# Substitutions in a minibinder against immunity protein 22

The target was immunity protein 22 of a polymorphic toxin system from Actinomycetes.

Target sequence: MTNTGIFTQSAASVLQDVEEFYFGGALPWYHGSKLTEDGLHVSITLDDPESDDESKTKDYELSAAQIKEAFRKAKQKGYHLCCSAAIESEQLGFGCVQDLDIILQTACYGELVFG

Starting binder sequence: PPYSFRRRGRNYYYYPPVRLPDGRVLQLIVIYDEDDREYYYSAYLLRPGGRREALGEFRSDRPLLQ

Co-folded model of the target and the binder:
Amino acid sequence: MTNTGIFTQSAASVLQDVEEFYFGGALPWYHGSKLTEDGLHVSITLDDPESDDESKTKDYELSAAQIKEAFRKAKQKGYHLCCSAAIESEQLGFGCVQDLDIILQTACYGELVFG
Amino acid sequence: PPYSFRRRGRNYYYYPPVRLPDGRVLQLIVIYDEDDREYYYSAYLLRPGGRREALGEFRSDRPLLQ
């Protein structure tokens, strides 16, 4: 059993977990992620919450620290993180589609906007 | 009971993930498109500490799960 947990997870490992996450369209406001050239951020493309045009998106650049803080903030807000125990005991990549969605919206929008 | 919501004429159903003995996580997501009247079935294999992969997507004009 590896007890690395999201808060002890290395920055590179956190960003890799996000970048490797693939929904295939199952999360309609999520359009992809890409590790930045410096290797220190992931760029997340999501629907623009301020636009009625469903083709409008925004890119959000997140550090590993911001992702970790978003997980903590999502828990503090009482959002339902289906696999939060696994994320806390293992790593971010042990989360499910719903967990990553909640974490990314919290990081990018400051709150759950869609869903 | 799946988590569900509706957005832009599509109904999304996220089934609880199932942890496999080797640590991988399987999650089924079902989408019903109201305009096309079709079901999309997506199965994801989530690999802790490794790349995520979609096992496949397919469409049906009939429900395959009840």
């Amino acid at each position: 059993m590896t007890n690395t947990g999201i808060f002890t997870q290395s920055a590179a490992s956190v960003l890799q977990d996000v970048e490797e996450f693939y929904f295939g369209g199952a999360l309609p406001w999520y359009h992809g992620s890409k590790l930045t050239e410096d290797g220190l951020h992931v760029s997340i493309t999501l629907d623009d919450p301020e636009s009625d045009d469903e083709s409008k998106t925004k890119d959000y650049e997140l550090s590993a620290a911001q992702i970790k803080e978003a997980f903590r903030k999502a828990k503090q807000k009482g959002y339902h993180l289906c696999c939060s125990a696994a994320i806390e005991s293992e790593q971010l990549g042990f989360g499910c589609v719903q967990d990553l969605d909640i974490i990314l919206q919290t990081a990018c929008y400051g709150e759950l906007v869609f869903g | 009971p799946p988590y569900s919501f509706r957005r832009r004429g599509r109904n999304y159903y996220y089934y609880p993930p199932v942890r496999l003995p080797d640590g991988r996580v399987l999650q089924l997501i079902v989408i019903y498109d109201e305009d096309d009247r079709e079901y999309y079935y997506s199965a994801y294999l989530l690999r802790p500490g490794g790349r995520r992969e979609a096992l496949g997507e397919f469409r049906s004009d009939r429900p395959l799960l009840q």

All structures and effects on binding described here were computed, and none has been tested by experiment.

## Step 1: Y3L, F5E and R52Y

Y3L and F5E replaced two aromatic residues on the binder's first strand, while R52Y put a ring into a loop. The starting design could not be placed reliably on the target, so the old residues' contacts were unknown. Together, the substitutions were predicted to hurt binding, and the start remained the running best. The variant's placement was also uncertain, leaving no contacts to explain the result or single out one substitution.

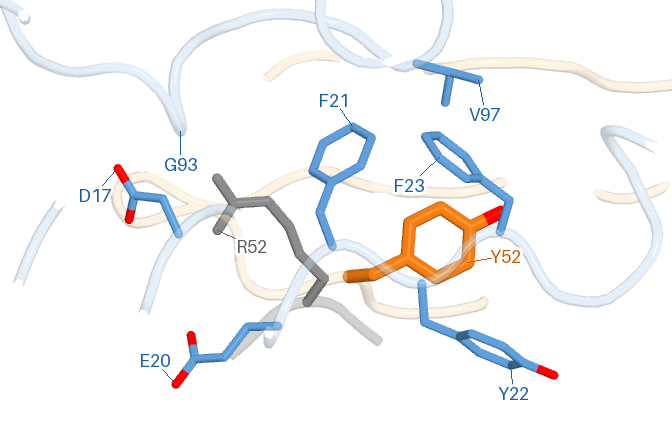
R52Y near target E20, F21, Y22 and F23, with the old side chain in gray, the new one in orange and target residues in blue. Throughout, dashed lines are the polar contacts of just the one model drawn; a bond that most other predictions lack is treated as absent in the text.

## Step 2: F5D

F5D exchanged the binder's F5, whose partners were unresolved, for a short, negatively charged side chain. The prediction was that this binder may well bind less avidly, and it was set aside. No dependable arrangement emerged, but a need for a large nonpolar group here would fit the result.

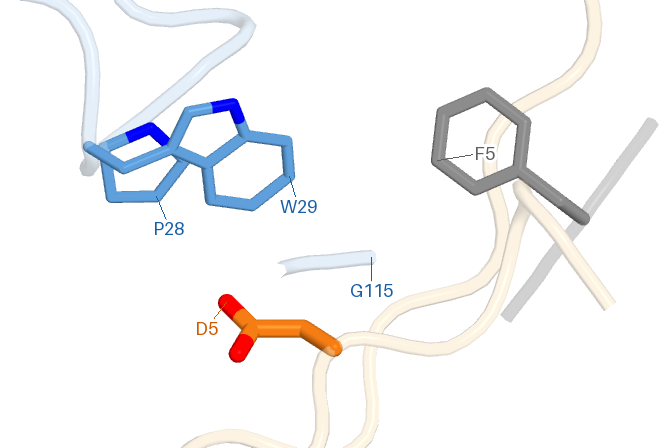
F5D beside target P28, W29 and G115, with the old binder laid onto the new pose.

## Step 3: Y14E

Y14E put glutamate on the binder's second strand, replacing a tyrosine with no established contacts. The variant was computed to be a weaker binder than the running best and was dropped. Its position on the target was unclear, so either the lost ring or the added charge could have been responsible.

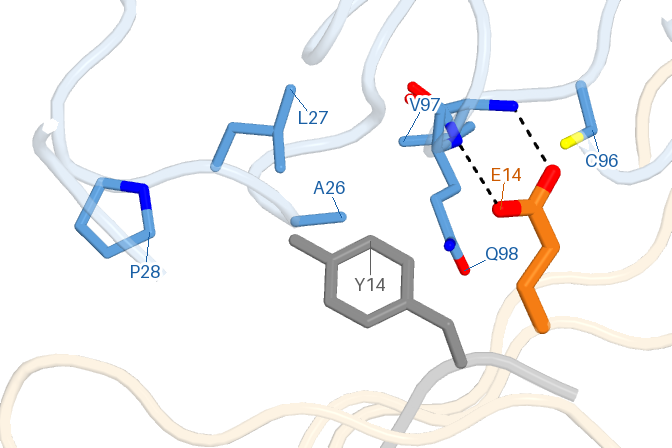
Y14E with target A26, L27, V97 and Q98.

## Step 4: R7M

R7M removed the charge from the binder's R7, on the first strand, while keeping a long, flexible side chain. What the arginine touched was unknown. The variant was expected to bind about equally well, so R7 stayed. The methionine did settle against target P28, W29 and F114. That nonpolar patch suits methionine, but plausible contacts alone did not amount to an improvement.

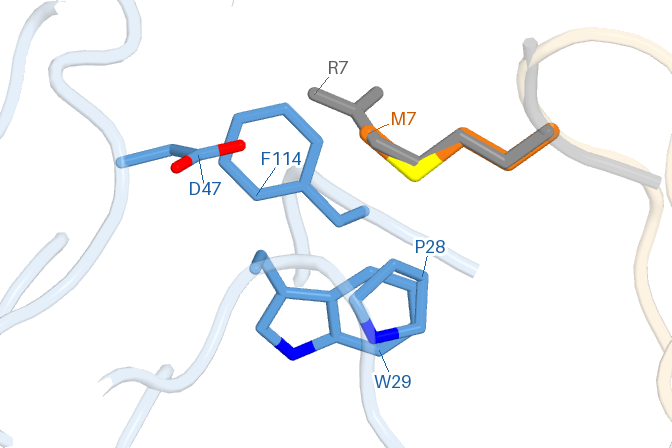
R7M among target P28, W29, D47 and F114.

## Step 5: Y12R and R52A

Y12R placed arginine on the binder's second strand, and R52A trimmed a loop arginine to a methyl group. Neither original residue had assignable contacts. In a word, the prediction was worse, and the pair was discarded. The variant had no trustworthy placement, and this step alone could not separate the two effects.

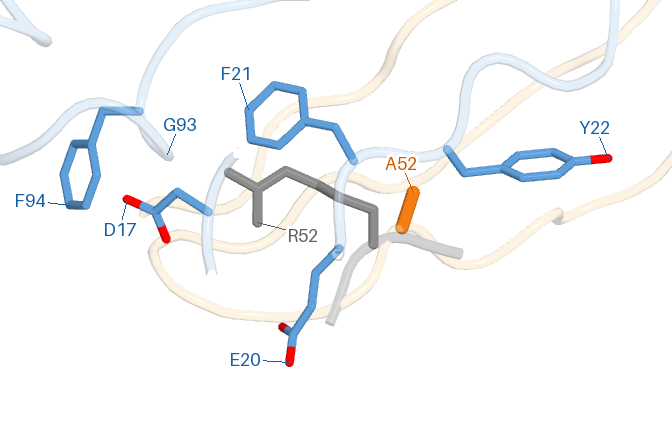
R52A near target D17, E20, F21 and Y22.

## Step 6: Y12R

Y12R was next made alone, with the partners of the binder's Y12 still undefined. It hurt predicted binding and was not kept. The model offered no reliable contacts, but the result showed that Y12R could account for the loss in step 5, perhaps because a flexible cation is a poor substitute for a flat ring here.

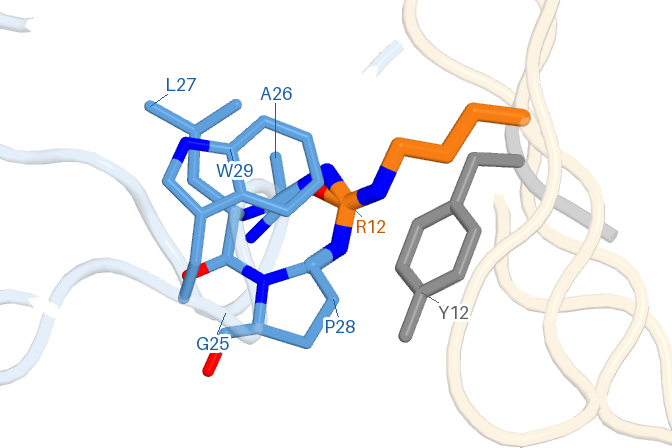
Y12R beside target G25, A26, L27, P28 and W29.

## Step 7: P17D and I31Y

P17D replaced a binder loop proline with aspartate, and I31Y enlarged a side chain on the fourth strand. The contacts of both old residues were uncertain. The modeling suggested that this binder may well hold the target less avidly, so neither substitution advanced. Lost loop rigidity, added charge or crowding were all possible causes, with no dependable complex to decide among them.

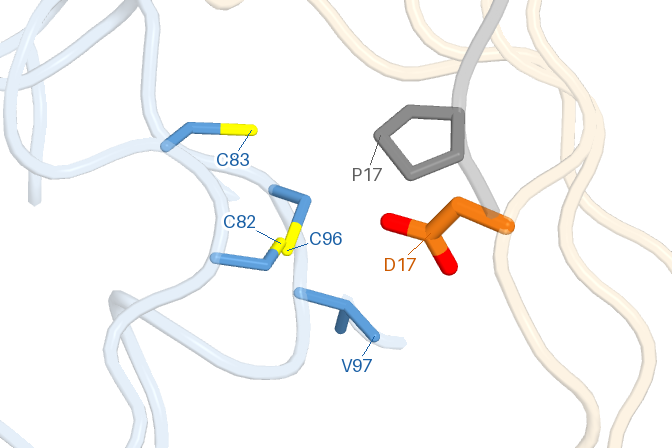
P17D with target C82, C83, C96 and V97.

## Step 8: R52A

R52A on its own shortened the binder's R52, which had no known partner. In predicted binding, the variant was no different from the running best, which stayed in place. Its placement remained unresolved. The arginine apparently offered little net benefit, which further pointed to Y12R as the cause in step 5.

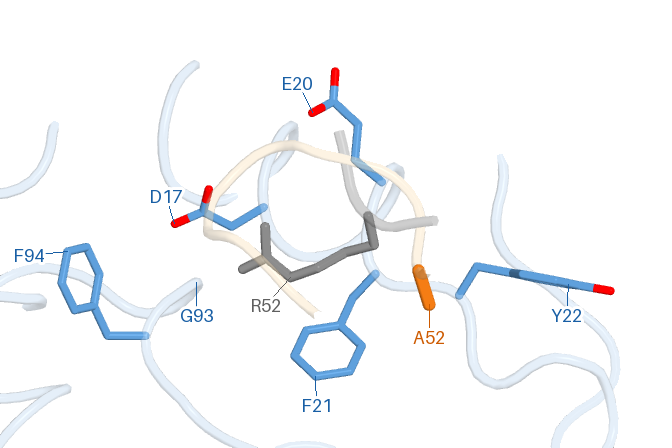
R52A with target E20, F21, G93 and F94.

## Step 9: R52P

R52P replaced the same unplaced arginine with proline, whose ring restricts the backbone. The variant was predicted to bind far better and became the running best.

The binder now took a well-defined position, with its P52 resting against F23 in a target loop. Removing the charge was unlikely to be the whole explanation, since alanine had done that without benefit. More likely, proline held the binder's loop in a useful shape while offering a compact nonpolar surface to the target's aromatic ring.

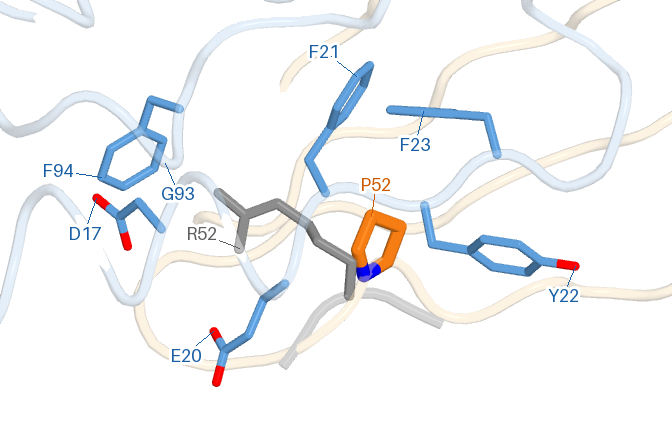
R52P near target F21, Y22 and F23.

## Step 10: Y3L, F5L and R19L

Y3L, F5L and R19L introduced three leucines. In the running best, binder Y3 lay against target Q98, and binder F5 against target P28, W29 and G115. Binder R19, on the third strand, formed a salt bridge with target E90 and touched target F94.

In short, the prediction was far worse, and the set was rejected. The binder no longer had a clear placement. Leucine is hydrophobic but lacks both a flat aromatic face and a charge, so any of the three changes might have contributed.

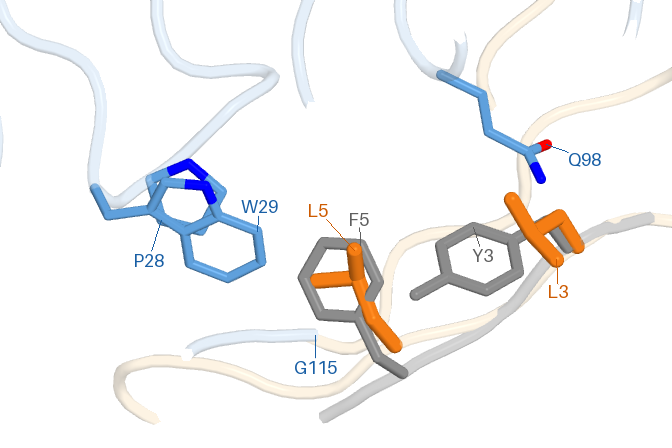
F5L and Y3L with target P28, W29, Q98 and G115, the variant laid onto the earlier design's pose.

## Step 11: Y3N

Y3N swapped the binder tyrosine that leaned on target Q98 for a small polar amide. This substitution severely hurt computed binding, so Y3 was retained. The variant could not be positioned with confidence. Asparagine probably lacked the reach and broad surface with which tyrosine covered that helical glutamine.

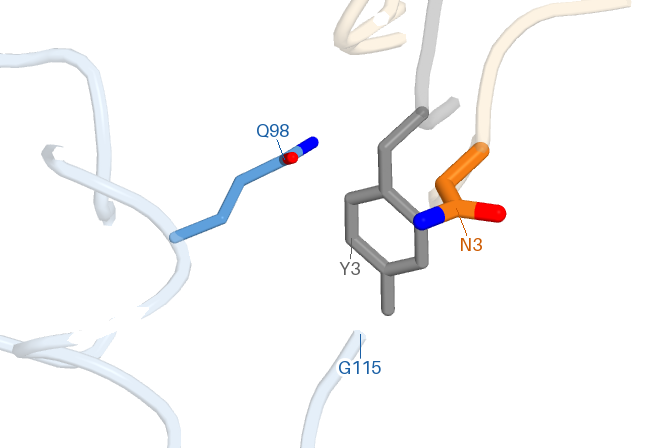
Y3N beside target Q98 and G115.

## Step 12: R19Q

R19Q neutralized the binder arginine that paired with target E90 and lay against target F94. By the prediction, the binder may well bind more avidly with this substitution, which joined P52 in the running best.

Binder Q19 made no persistent contact with the target, and binder P17 also lost its packing against target C82. The contacts therefore did not explain the gain, although they suggested that the salt bridge was dispensable in this background.

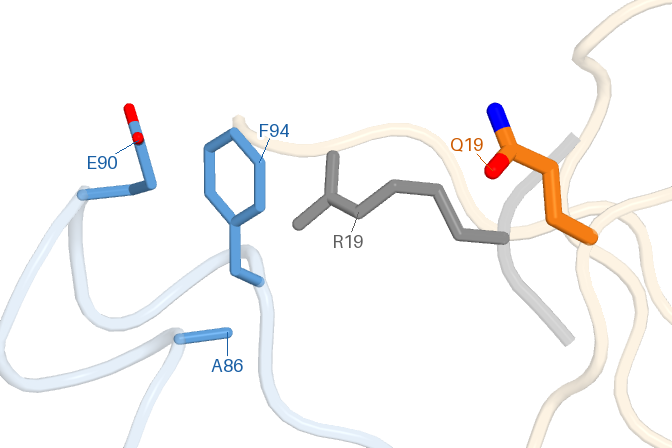
R19Q with target A86, E90 and F94.

## Step 13: Y14W and P48Y

Y14W enlarged a strand aromatic, and P48Y replaced a loop proline. Binder Y14 had hydrogen-bonded to the backbone of target A26 and touched target A26, V97 and Q98, while binder P48 had sat against target G93 and F94. The variant was modeled as a stronger binder than the running best, and both substitutions were carried forward.

Binder W14 kept the hydrogen bond and nestled against target L27, V97, Q98 and D101, whereas binder Y48 found no lasting partner. Tryptophan can donate a hydrogen bond while spreading a larger ring between the target's loop and helix. That was a plausible source of the gain, but neither substitution was tested alone.

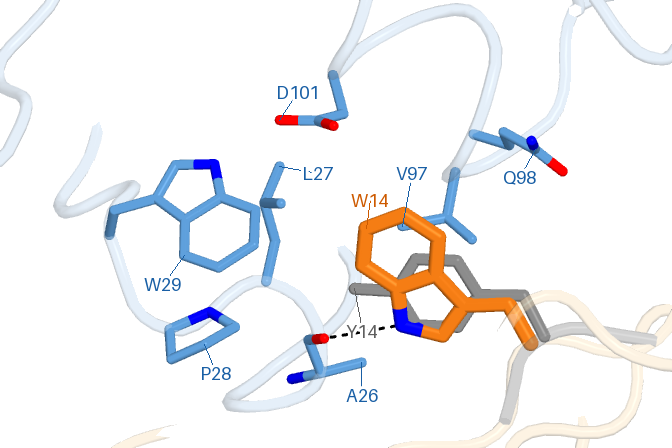
Y14W among target A26, L27, V97, Q98 and D101.

## Step 14: Q19R, Y48P and G50R

Q19R and Y48P restored starting residues at two binder positions then lacking stable contacts, and G50R replaced a loop glycine that grazed target E20. The variant was expected to bind about equally well, leaving the running best unchanged.

Binder R19 regained its salt bridge to target E90, binder P48 met target Q91, G93 and F94, and binder R50 only brushed target E20. Backbone hydrogen bonds appeared between binder G49 and target Q16 and D17, and binder R51 traded its packing on target E20 for a backbone hydrogen bond. The added contacts brought no net benefit, perhaps because polar groups must shed water to pair, or because losing glycine strained the loop.

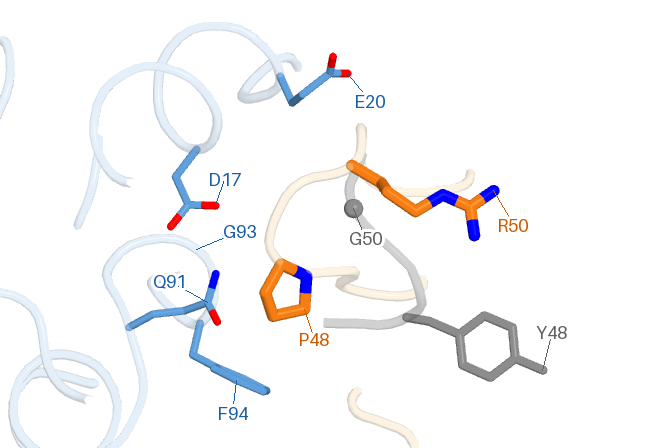
Y48P and G50R near target D17, E20, Q91, G93 and F94, with the old binder laid onto the new pose.

## Step 15: F5A

F5A removed the binder ring that rested on target P28, W29 and G115. Put briefly, predicted binding was much worse, and F5 stayed. The complex lost its well-defined arrangement. Together with F5D, this suggested that the target's proline and tryptophan needed a broad nonpolar partner, which neither alanine nor aspartate could supply.

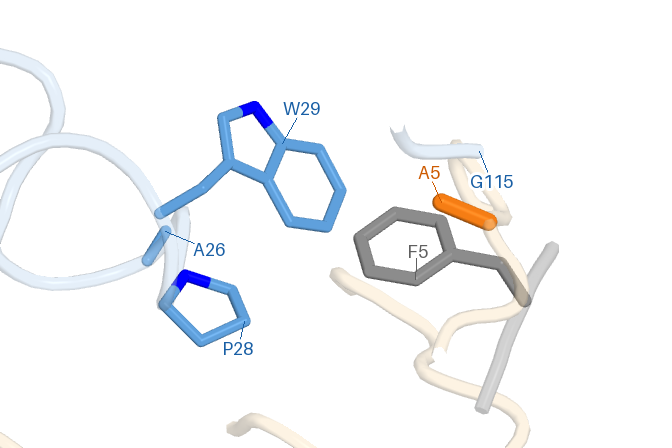
F5A with target A26, P28, W29 and G115.

## Step 16: W14Y, Q19R and G50R

W14Y was combined with Q19R and G50R. Binder W14 had hydrogen-bonded to target A26 and contacted target L27, V97, Q98 and D101. Binder Q19 had no regular partner, and binder G50 skimmed target E20. The combination was computed to hurt binding greatly and was abandoned.

No reliable contacts could be read from the variant. Q19R and G50R had been tolerated in step 14, which cast suspicion on the loss of tryptophan. However, that variant also carried P48, and Y14 had served in earlier running bests, so the combination may have been what mattered.

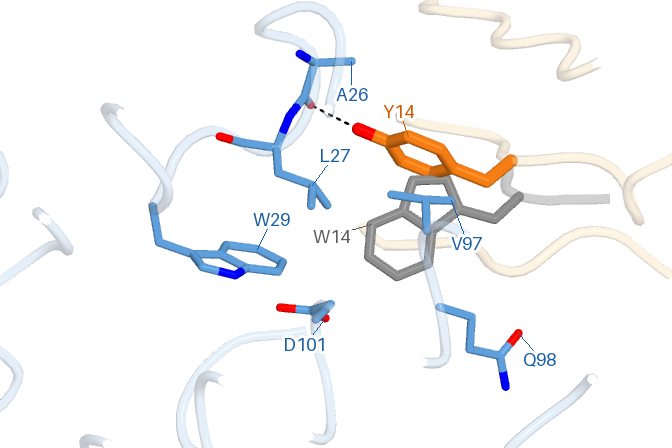
W14Y among target A26, L27, V97, Q98 and D101.

## Step 17: Q19R, V25L and Y48P

Q19R and Y48P were paired this time with V25L, on the binder's fourth strand. None of the three outgoing residues touched the target consistently. The calculation indicated that this binder may well bind more avidly, and it became the running best.

Binder R19 again paired with target E90. Binder L25 lightly touched target C83 and L92, as binder P48 did target E90, Q91 and L92. Elsewhere, binder G49 and target Q91 formed a hydrogen bond between their backbones, and binder R51 gained a salt bridge to target E20, while binder Q27 lost its packing on target V97.

This variant differed from that of step 14 only in having L25 and keeping G50. Either might have helped the binder's loop seat against the target, but their effects were not separated.

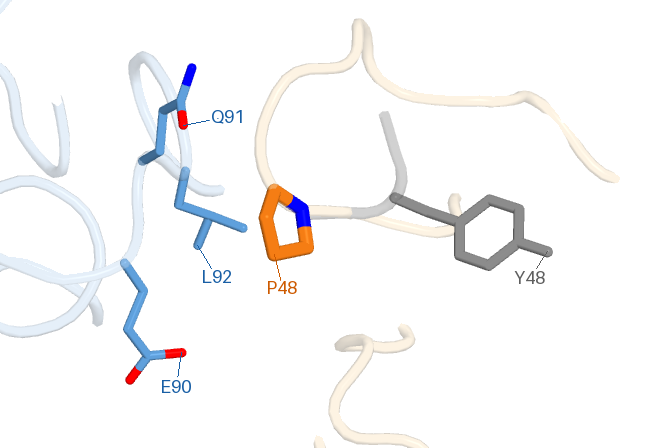
Y48P beside target E90, Q91 and L92, with the old binder laid onto the new pose.

## Step 18: L25V, I29Y and P52Y

L25V shortened the binder leucine that grazed target C83 and L92. I29Y replaced a fourth-strand isoleucine lying against target A26 and V97, and P52Y replaced the proline resting on target F21 and F23. Summed up, the prediction was far worse, and none was kept.

The binder shifted on the target. Its V25 had no stable partner, its Y29 touched only target A26, and its Y52 met target Y22. Binder W14 and Y44 gained packing on target A26 and Y22, respectively. However, binder R19 lost its salt bridge, and target F23 lost both its backbone hydrogen bond with binder Y44 and its contact with binder L46. The bulkier tyrosines may have displaced the binder from target F23, though no single substitution could be blamed.

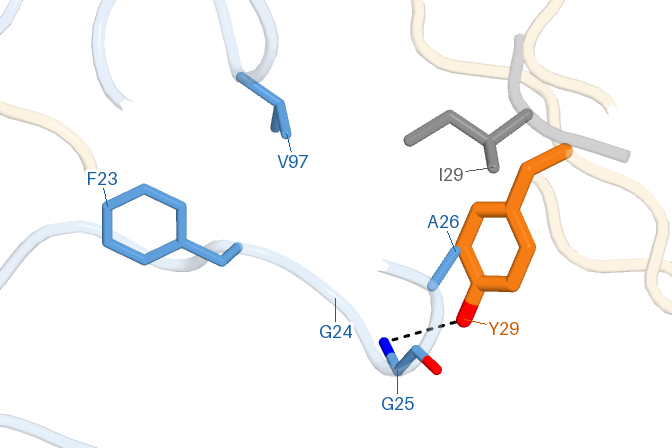
I29Y with target F23, G24, G25, A26 and V97.

## The overall best design

The design from step 17 ranked highest, with far better predicted binding than the start and a confidently modeled interface. It carried Y14W, V25L and R52P, positions 19 and 48 having returned to their starting residues.

Final binder sequence: PPYSFRRRGRNYYWYPPVRLPDGRLLQLIVIYDEDDREYYYSAYLLRPGGRPEALGEFRSDRPLLQ

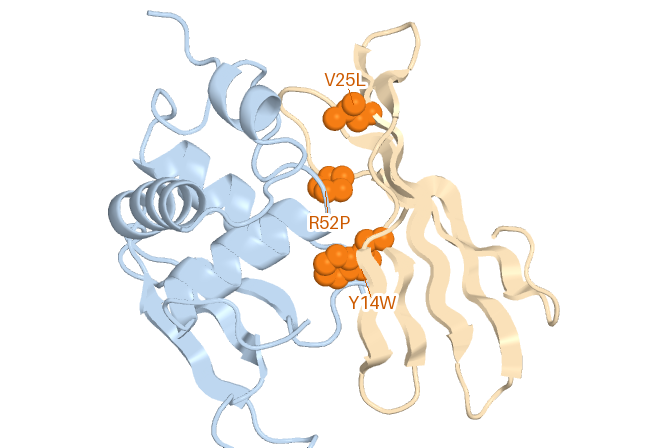
The whole final complex, with the target in pale blue, the binder in pale orange and side chains that differ from the start as orange spheres.

## What this target wants from a binder

The predictions favored aromatic side chains on the binder's first two strands. Binder Y3 covered target Q98 and G115, binder F5 covered target P28, W29 and G115, and binder Y12 lay on target A26 and P28. Binder position 14 suited a ring able to hydrogen-bond to the backbone of target A26, with tryptophan in the best design. Every small or charged replacement tried at these four positions lowered predicted binding.

Around target F21 and F23, the predictions favored proline at binder position 52, the clearest gain from a single substitution. Binder Y44 and L46 also engaged target F23, and binder I29 fitted against target A26 and V97. Tyrosines at binder positions 29 and 52 were disfavored, as was aspartate in place of binder P17, which lay on target C82, C83 and C96, although all three were tested only in combinations.

In the best design, binder R7 and R8 paired with target D47, binder R19 with target E90, and binder R51 with target E20. These charges appeared less critical where tested, since R7 and R19 could each be replaced in earlier backgrounds without predicted loss. The predictions thus favored preserving the aromatic surface and the proline at position 52 ahead of adding polar contacts.